Side-chain substitutions in a nanobody against a plant ClpS protein

The target is a ClpS core domain-containing adaptor protein from flowering plants (Mesangiospermae). The site considered here is a mostly helical surface on which valines and methionines lie among charged and polar residues.

Target sequence: MHSSPPRNLQYQDRRKSQKRKSKKMAPPYRVILHNDNFNKREYVVQVLMKVIPGMTVDNAVNIMQEAHINGLAVVIVCAQADAEQHCMQLRGNGLLSSVEPDGGGC

Starting nanobody: QVQLQESGGGLVQPGGSLRLSCAASGLTDDDGFDSWYRQAPGKERELVATTFDDPGIEQYADSVKGRFTISRDNAKNTVSLQMNSLKPEDTAVYYCNLFQLKDDSYYEYWGQGTQVTVSS

Predicted structure:
Amino acid sequence: MHSSPPRNLQYQDRRKSQKRKSKKMAPPYRVILHNDNFNKREYVVQVLMKVIPGMTVDNAVNIMQEAHINGLAVVIVCAQADAEQHCMQLRGNGLLSSVEPDGGGC
Amino acid sequence: QVQLQESGGGLVQPGGSLRLSCAASGLTDDDGFDSWYRQAPGKERELVATTFDDPGIEQYADSVKGRFTISRDNAKNTVSLQMNSLKPEDTAVYYCNLFQLKDDSYYEYWGQGTQVTVSS
């Protein structure tokens, strides 16, 4: 069902507004945290809080839980260069992370 | 019911050392981690060091790596921060913090803070 997938699916109705703006702007990218079975839950929370600017404890816990439940979670949406840097920092701390365009329909 | 109490702050000359301690009472066996934070006047609070129950996992802010060492004594329920080669930039109130996960919730506990002053 449309609301059960990762919270990033709640963006779909907003794609029309962002699509109008994207003709003149670089598209945003999303940093993805993937579930893993070797890092302790509390370590994941601490790394998110250390690495991601503006990360609150509440958001870090929610992201960790979403990745556990759904296999992945969106950590942050930002410009490509920042997203790639955040992904590298997450990977450098032993977490599984990737970057993809935000709202990149096929 | 968890209570944290810091001690060991004080005035020290640049290049000197201090050892902070955080005594905990009322602890549960929930998963979590211990941290030291600091806040200088007019600045945001910043993470200094973190230790996990697994003794091989400790993390430090870049500004203190190689100078500060966090450690935990589980028999005494005490977390310590050994601060060597202190600089005036290390002047701050230092706070002990415990983060714990319980089921789908979390708890965060703070000490009251201890002043560290490095005079130049």
């Amino acid at each position: 069902m449309h609301s059960s997938p990762p919270r990033n699916l709640q963006y779909q109705d907003r794609r029309k507004s962002q699509k109008r703006k994207s003709k003149k702007m670089a598209p945003p990218y999303r940093v993805i945290l993937h579930n893993d079975n070797f890092n302790k839950r509390e370590y994941v929370v601490q790394v998110l809080m250390k690495v991601i600017p503006g990360m609150t404890v509440d958001n870090a816990v929610n992201i960790m839980q979403e990745a556990h439940i759904n296999g992945l979670a969106v950590v942050i949406v930002c410009a490509q260069a920042d997203a790639e840097q955040h992904c590298m920092q997450l990977r450098g701390n032993g977490l599984l992370s990737s970057v993809e365009p935000d709202g990149g329909g096929c | 019911q968890v209570q944290l109490q810091e001690s060991g702050g004080g005035l020290v000359q640049p290049g000197g050392s201090l050892r902070l301690s955080c005594a905990a009472s009322g602890l549960t066996d929930d998963d979590g981690f211990d941290s030291w934070y600091r806040q200088a006047p007019g600045k945001e609070r910043e993470l200094v060091a973190t230790t996990f129950d697994d003794p091989g996992i400790e993390q430090y802010a870049d500004s203190v790596k190689g100078r500060f060492t966090i450690s935990r004594d589980n028999a005494k329920n005490t977390v310590s921060l050994q601060m060597n080669s202190l600089k005036p930039e290390d002047t701050a109130v230092y706070y002990c913090n415990l983060f714990q996960l319980k089921d789908d919730s979390y708890y965060e506990y703070w000490g009251q803070g201890t002043q560290v002053t490095v005079s130049s």

All structures and changes in binding described here come from prediction, not measurement. Residues are numbered sequentially along each chain, without an antibody numbering scheme. Each trial makes one substitution in the parent sequence, the best nanobody so far, within one of its binding loops (CDR1, CDR2 and CDR3).

1. F99I replaces a CDR3 ring that rests against target V45, V57 and V61. Introducing it is predicted to lower binding, and the parent sequence stands. The variant cannot be placed reliably on the target. Isoleucine is also hydrophobic, so this valine patch may need the breadth of a ring.

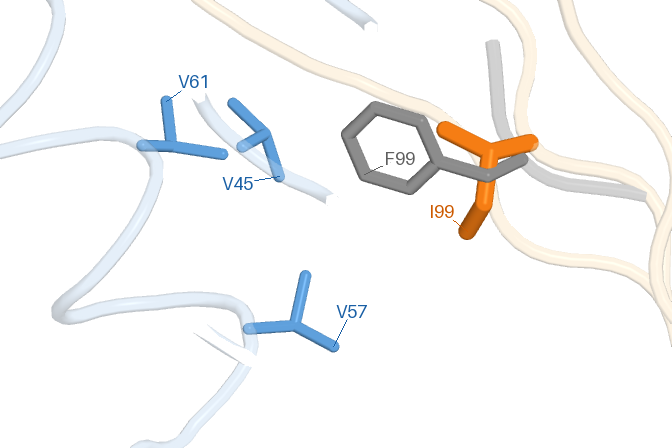
F99I is overlaid on the earlier pose, with the old side chain gray, the new one orange and target V45, V57 and V61 blue. Dashes in these pictures mark polar contacts in a single prediction; the discussion ignores those that don't recur across predictions.

2. K102W puts a large aromatic group in place of a CDR3 lysine that has no consistent target contact. The variant probably binds worse, by prediction, and is dropped. Its position on the target is uncertain, and the contacts do not explain the loss.

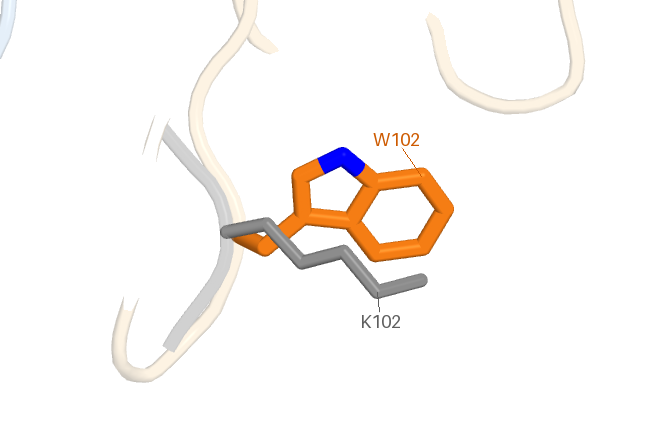
K102W is overlaid on the earlier pose, with no target residue near enough to draw.

3. D103E lengthens a CDR3 residue whose backbone hydrogen-bonds to target R41. Relative to the parent sequence, it seems to disfavor complex formation in the model, so D103 stays. No dependable pose emerges. Since the charge is conserved, the shorter aspartate may matter for loop shape.

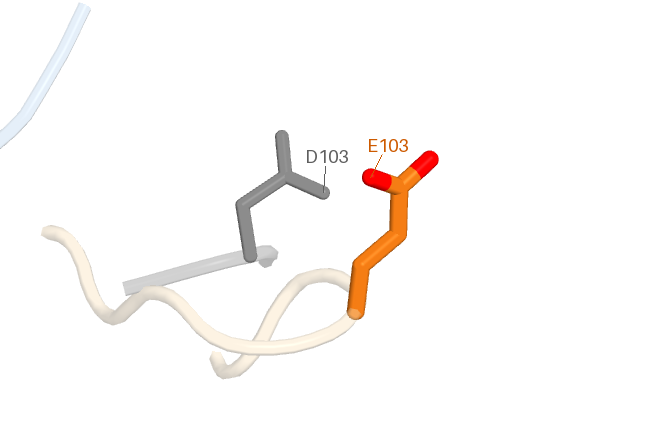
D103E is shown with no target residue in drawing range.

4. F33M exchanges a CDR1 ring lying against target E42 and Q46 for a flexible chain. This is expected to lower binding and is not kept. The variant has no clear placement, perhaps because methionine lacks the ring's rigid, flat face.

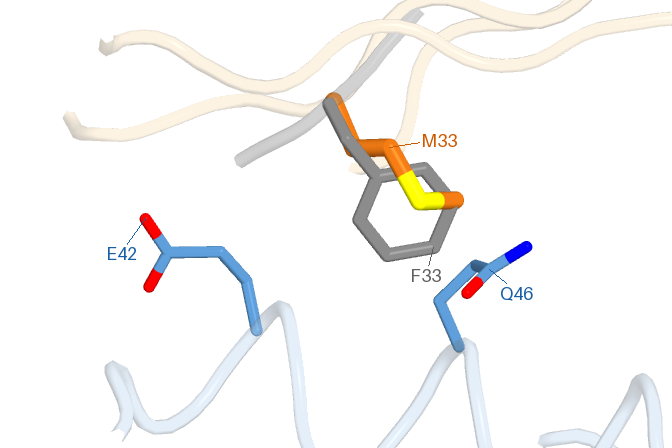
F33M is overlaid on the earlier pose beside target E42 and Q46.

5. F52Q puts a polar amide where a CDR2 ring meets target E42, Y43 and Q46. The variant is computed to bind worse and is set aside. Its contacts cannot be assigned, but lost nonpolar surface is a plausible cause.

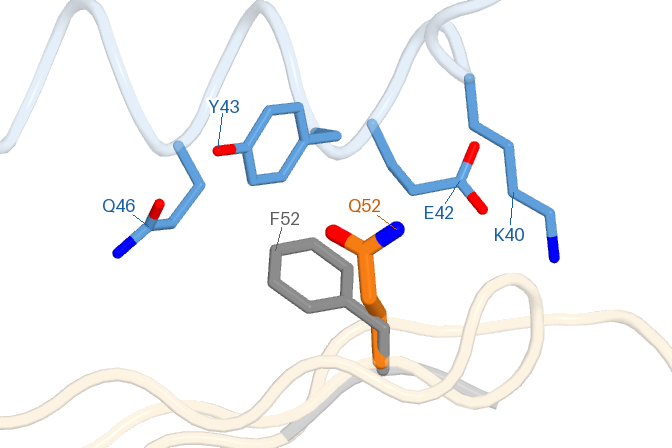
F52Q is overlaid on the earlier pose beside target K40, E42, Y43 and Q46.

6. L101R gives a positive charge to a CDR3 position that touches target R41, E42 and M64. It appears to disfavor the modelled complex, leaving the parent sequence unchanged. No reliable pose results. Arginine could pair with target E42, but may be poorly accommodated beside positive R41 and nonpolar M64.

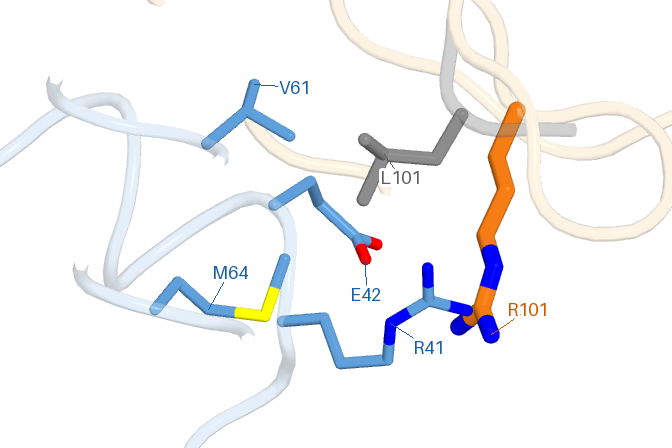
L101R is overlaid on the earlier pose beside target R41, E42, V61 and M64.

7. F52I offers a branched hydrocarbon in place of the ring against target E42, Y43 and Q46. Introducing it is predicted to weaken binding, so F52 stays. The complex is poorly defined, suggesting that hydrophobicity alone is insufficient here.

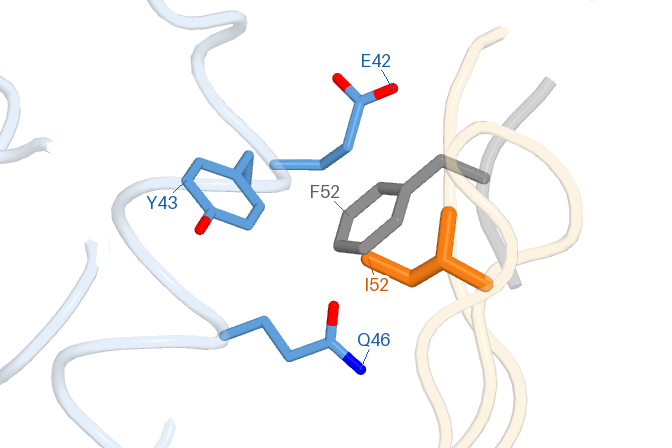
F52I is shown beside target E42, Y43 and Q46.

8. I57V trims one carbon from a CDR2 residue that only grazes target Y43. The variant probably binds worse, according to the prediction, and is discarded. It has no trustworthy pose, a result that so marginal a contact does not explain.

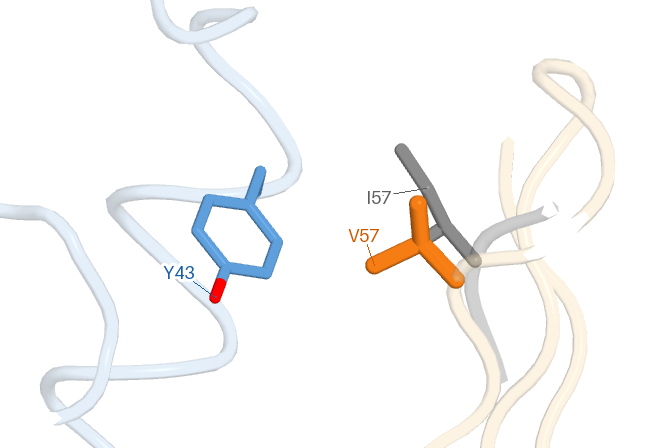
I57V is overlaid on the earlier pose beside target Y43.

9. F52L replaces the ring against target E42, Y43 and Q46 with leucine, which branches at the same carbon as phenylalanine. Relative to the parent sequence, it is computed to disfavor complex formation and is not kept. Placement is again uncertain. Similar branching apparently cannot stand in for the ring.

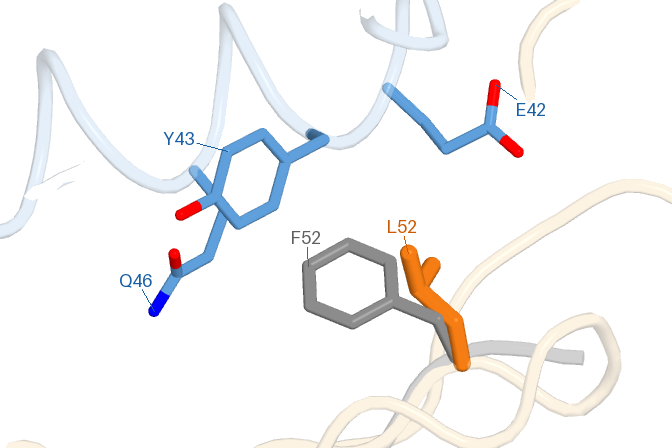
F52L is overlaid on the earlier pose beside target E42, Y43 and Q46.

10. F33Y adds a hydroxyl to the CDR1 ring that contacts target E42 and Q46. The addition is expected to lower binding, so F33 remains. No pose is well supported. With methionine also disfavored, this position may need both the shape and the nonpolar tip of phenylalanine.

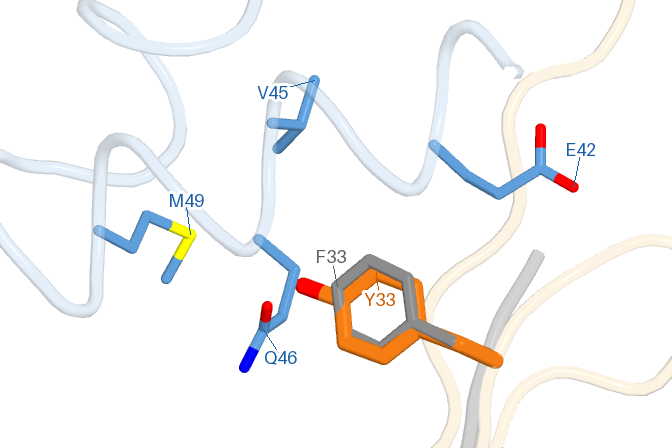
F33Y is overlaid on the earlier pose beside target E42, V45, Q46 and M49.

11. F52V puts a short, branched side chain where the ring meets target E42, Y43 and Q46. The variant is predicted to bind worse and is dropped. Its arrangement on the target is unresolved; valine is probably too small to cover the same surface.

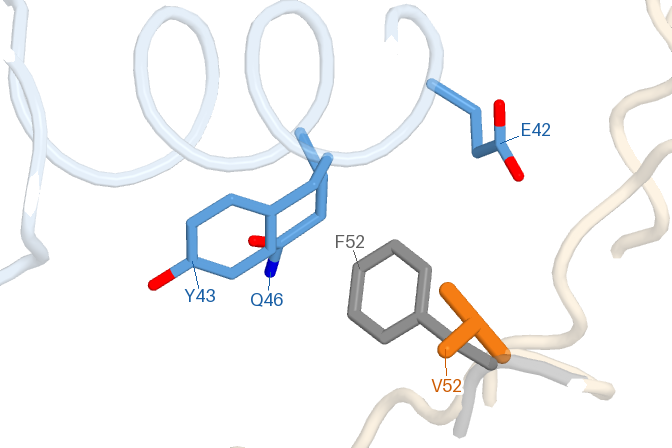
F52V is shown beside target E42, Y43 and Q46.

12. L101F enlarges the CDR3 leucine that contacts target R41, E42 and M64. It seems to favor the modelled complex strongly, and the variant becomes the parent sequence. F101 keeps those neighbors and adds target V61, plausibly filling the space better without the charge that arginine brings.

The whole nanobody also shifts. Its D31 gains hydrogen bonds to the backbone of target R41 and E42, and its F33 trades target Q46 for V57. Binder F52 leaves target Y43, and binder Q59 loses its hydrogen bond to target Q46. The gain may reflect this rearrangement as well as the ring itself.

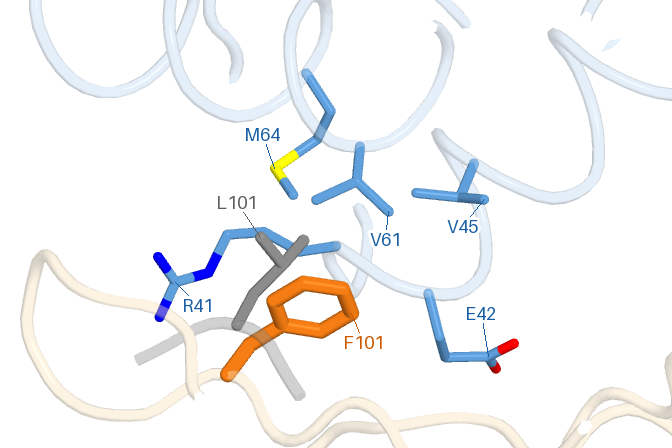
L101F is shown with the old binder overlaid on the new pose, beside target R41, E42, V45, V61 and M64.

13. S105D adds a negative charge at a CDR3 position that brushes target R41 and Q65. Introducing it is predicted to leave binding about the same, and S105 stays. Aspartate makes equally glancing contact, probably too little to profit from the arginine's opposite charge.

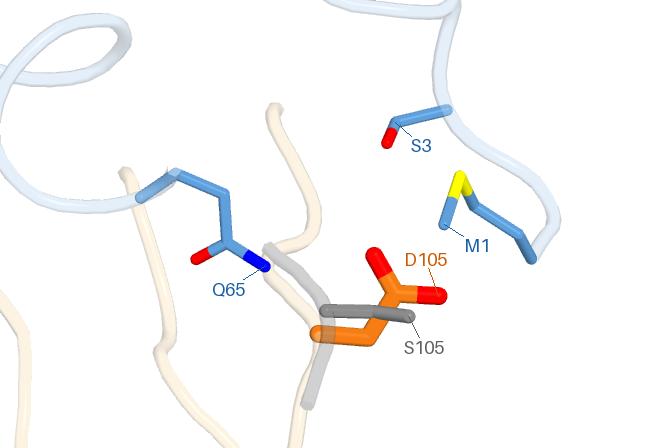
S105D is shown with the old binder overlaid on the new pose, beside target M1, S3 and Q65.

14. F99Y adds a hydroxyl to the ring now resting on target V57 and V61. The variant probably binds about equally, by prediction, and is not adopted. Y99 retains both contacts and hydrogen-bonds to target D58, while the backbone of binder S105 bonds to target R41. Taken with F99I, this suggests that the ring matters most; new hydrogen bonds may only repay the cost of displacing water.

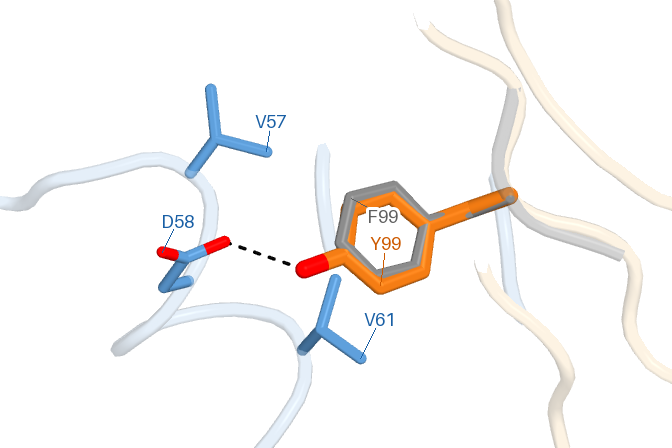
F99Y is shown with the old binder overlaid on the new pose, beside target V57, D58 and V61.

15. Y106V shrinks a CDR3 residue lying against target V61 and Q65. Relative to the parent sequence, it is computed to favor complex formation and is carried forward. Valine keeps both contacts, and the backbone of binder D103 gains a hydrogen bond to target H68. The smaller side chain may let the loop settle better against the helix.

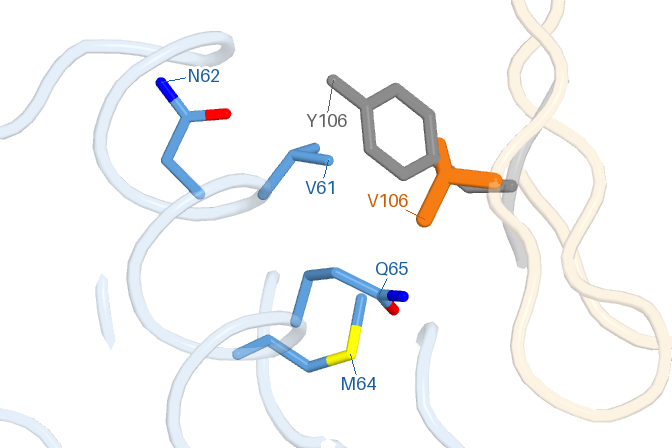
Y106V is shown beside target V61, N62, M64 and Q65.

16. D53S neutralizes a CDR2 aspartate that forms a salt bridge with target K40 and a backbone hydrogen bond to the like-charged target E42. Binding is expected to stay about level, so D53 remains. Serine keeps the backbone bond and adds a side-chain bond to E42. That bond and the relief of repulsion may offset the lost salt bridge.

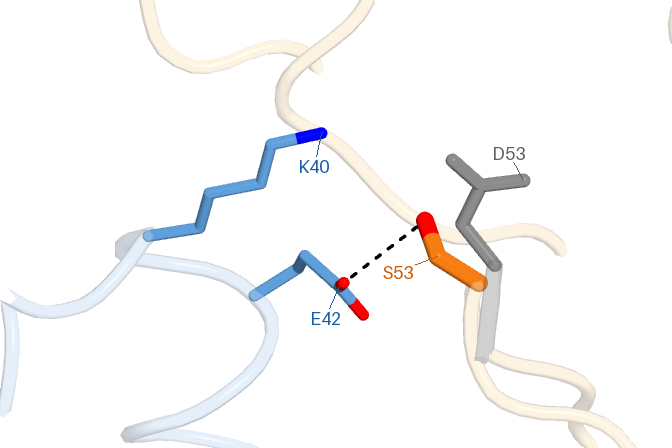
D53S is shown beside target K40 and E42.

17. F52A removes the ring that now covers target E42, V45 and Q46. The variant is predicted to bind worse and is discarded. Alanine touches E42 and Q46 but no longer reaches V45. Binder D31 loses its packing against target R41 and both bonds to the target backbone, though it gains a salt bridge with target K40, and binder F33 regains target Q46. The ring may therefore both cover the helix and help position CDR1.

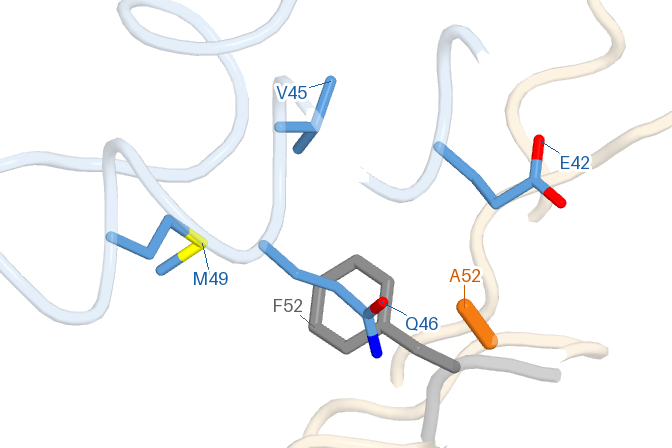
F52A is shown beside target E42, V45, Q46 and M49.

18. I57S places a small polar residue where the CDR2 isoleucine now touches target Q46. It seems to favor complex formation in the model and joins the parent sequence. Serine keeps that contact, binder D54 gains a hydrogen bond to target Q46, and binder D30 forms a salt bridge with target K40. Since valine is disfavored, albeit in the starting background, polarity may matter more than simple trimming.

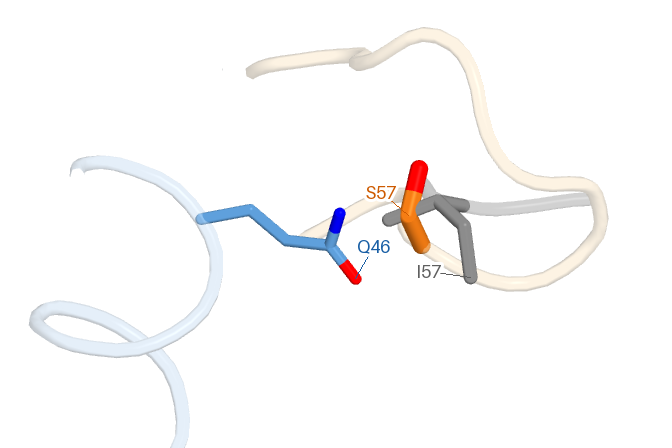
I57S is shown beside target Q46.

The best design combines L101F, Y106V and I57S. It is predicted to bind far better than the starting nanobody, through a confidently modelled interface.

Final sequence: QVQLQESGGGLVQPGGSLRLSCAASGLTDDDGFDSWYRQAPGKERELVATTFDDPGSEQYADSVKGRFTISRDNAKNTVSLQMNSLKPEDTAVYYCNLFQFKDDSVYEYWGQGTQVTVSS

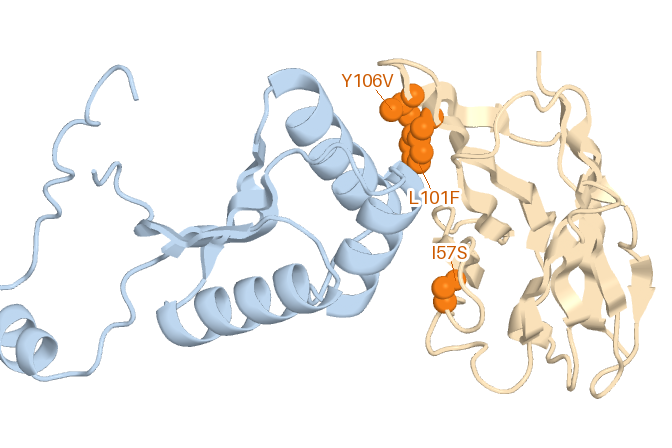
The final complex has the target in pale blue, the binder in pale orange and the substituted side chains as orange spheres.

For this target, the predictions favor an aromatic core. Binder F33 and F99 cover target V57 and V61, F52 lies across target E42, V45, Q46 and M49, and F101 spans target R41, E42, V61 and M64. Phenylalanine is the preferred residue among those tried at 33, 52 and 101, while 99 also accepts tyrosine.

Around that core, the predictions favor a compact valine at binder position 106 and a small, polar serine at 57. Binder aspartates supply polar contacts: D30 and D53 with target K40, D31 and D103 with R41, D54 with Q46, and D104 with Q65 and H68. An extra charge at 105 or hydrogen bond at 99 brings no predicted gain. The substitutions to avoid, mostly judged in the starting background, are ring removal at 33, 52 or 99, tyrosine at 33, valine at 57, arginine at 101, tryptophan at 102 and glutamate at 103.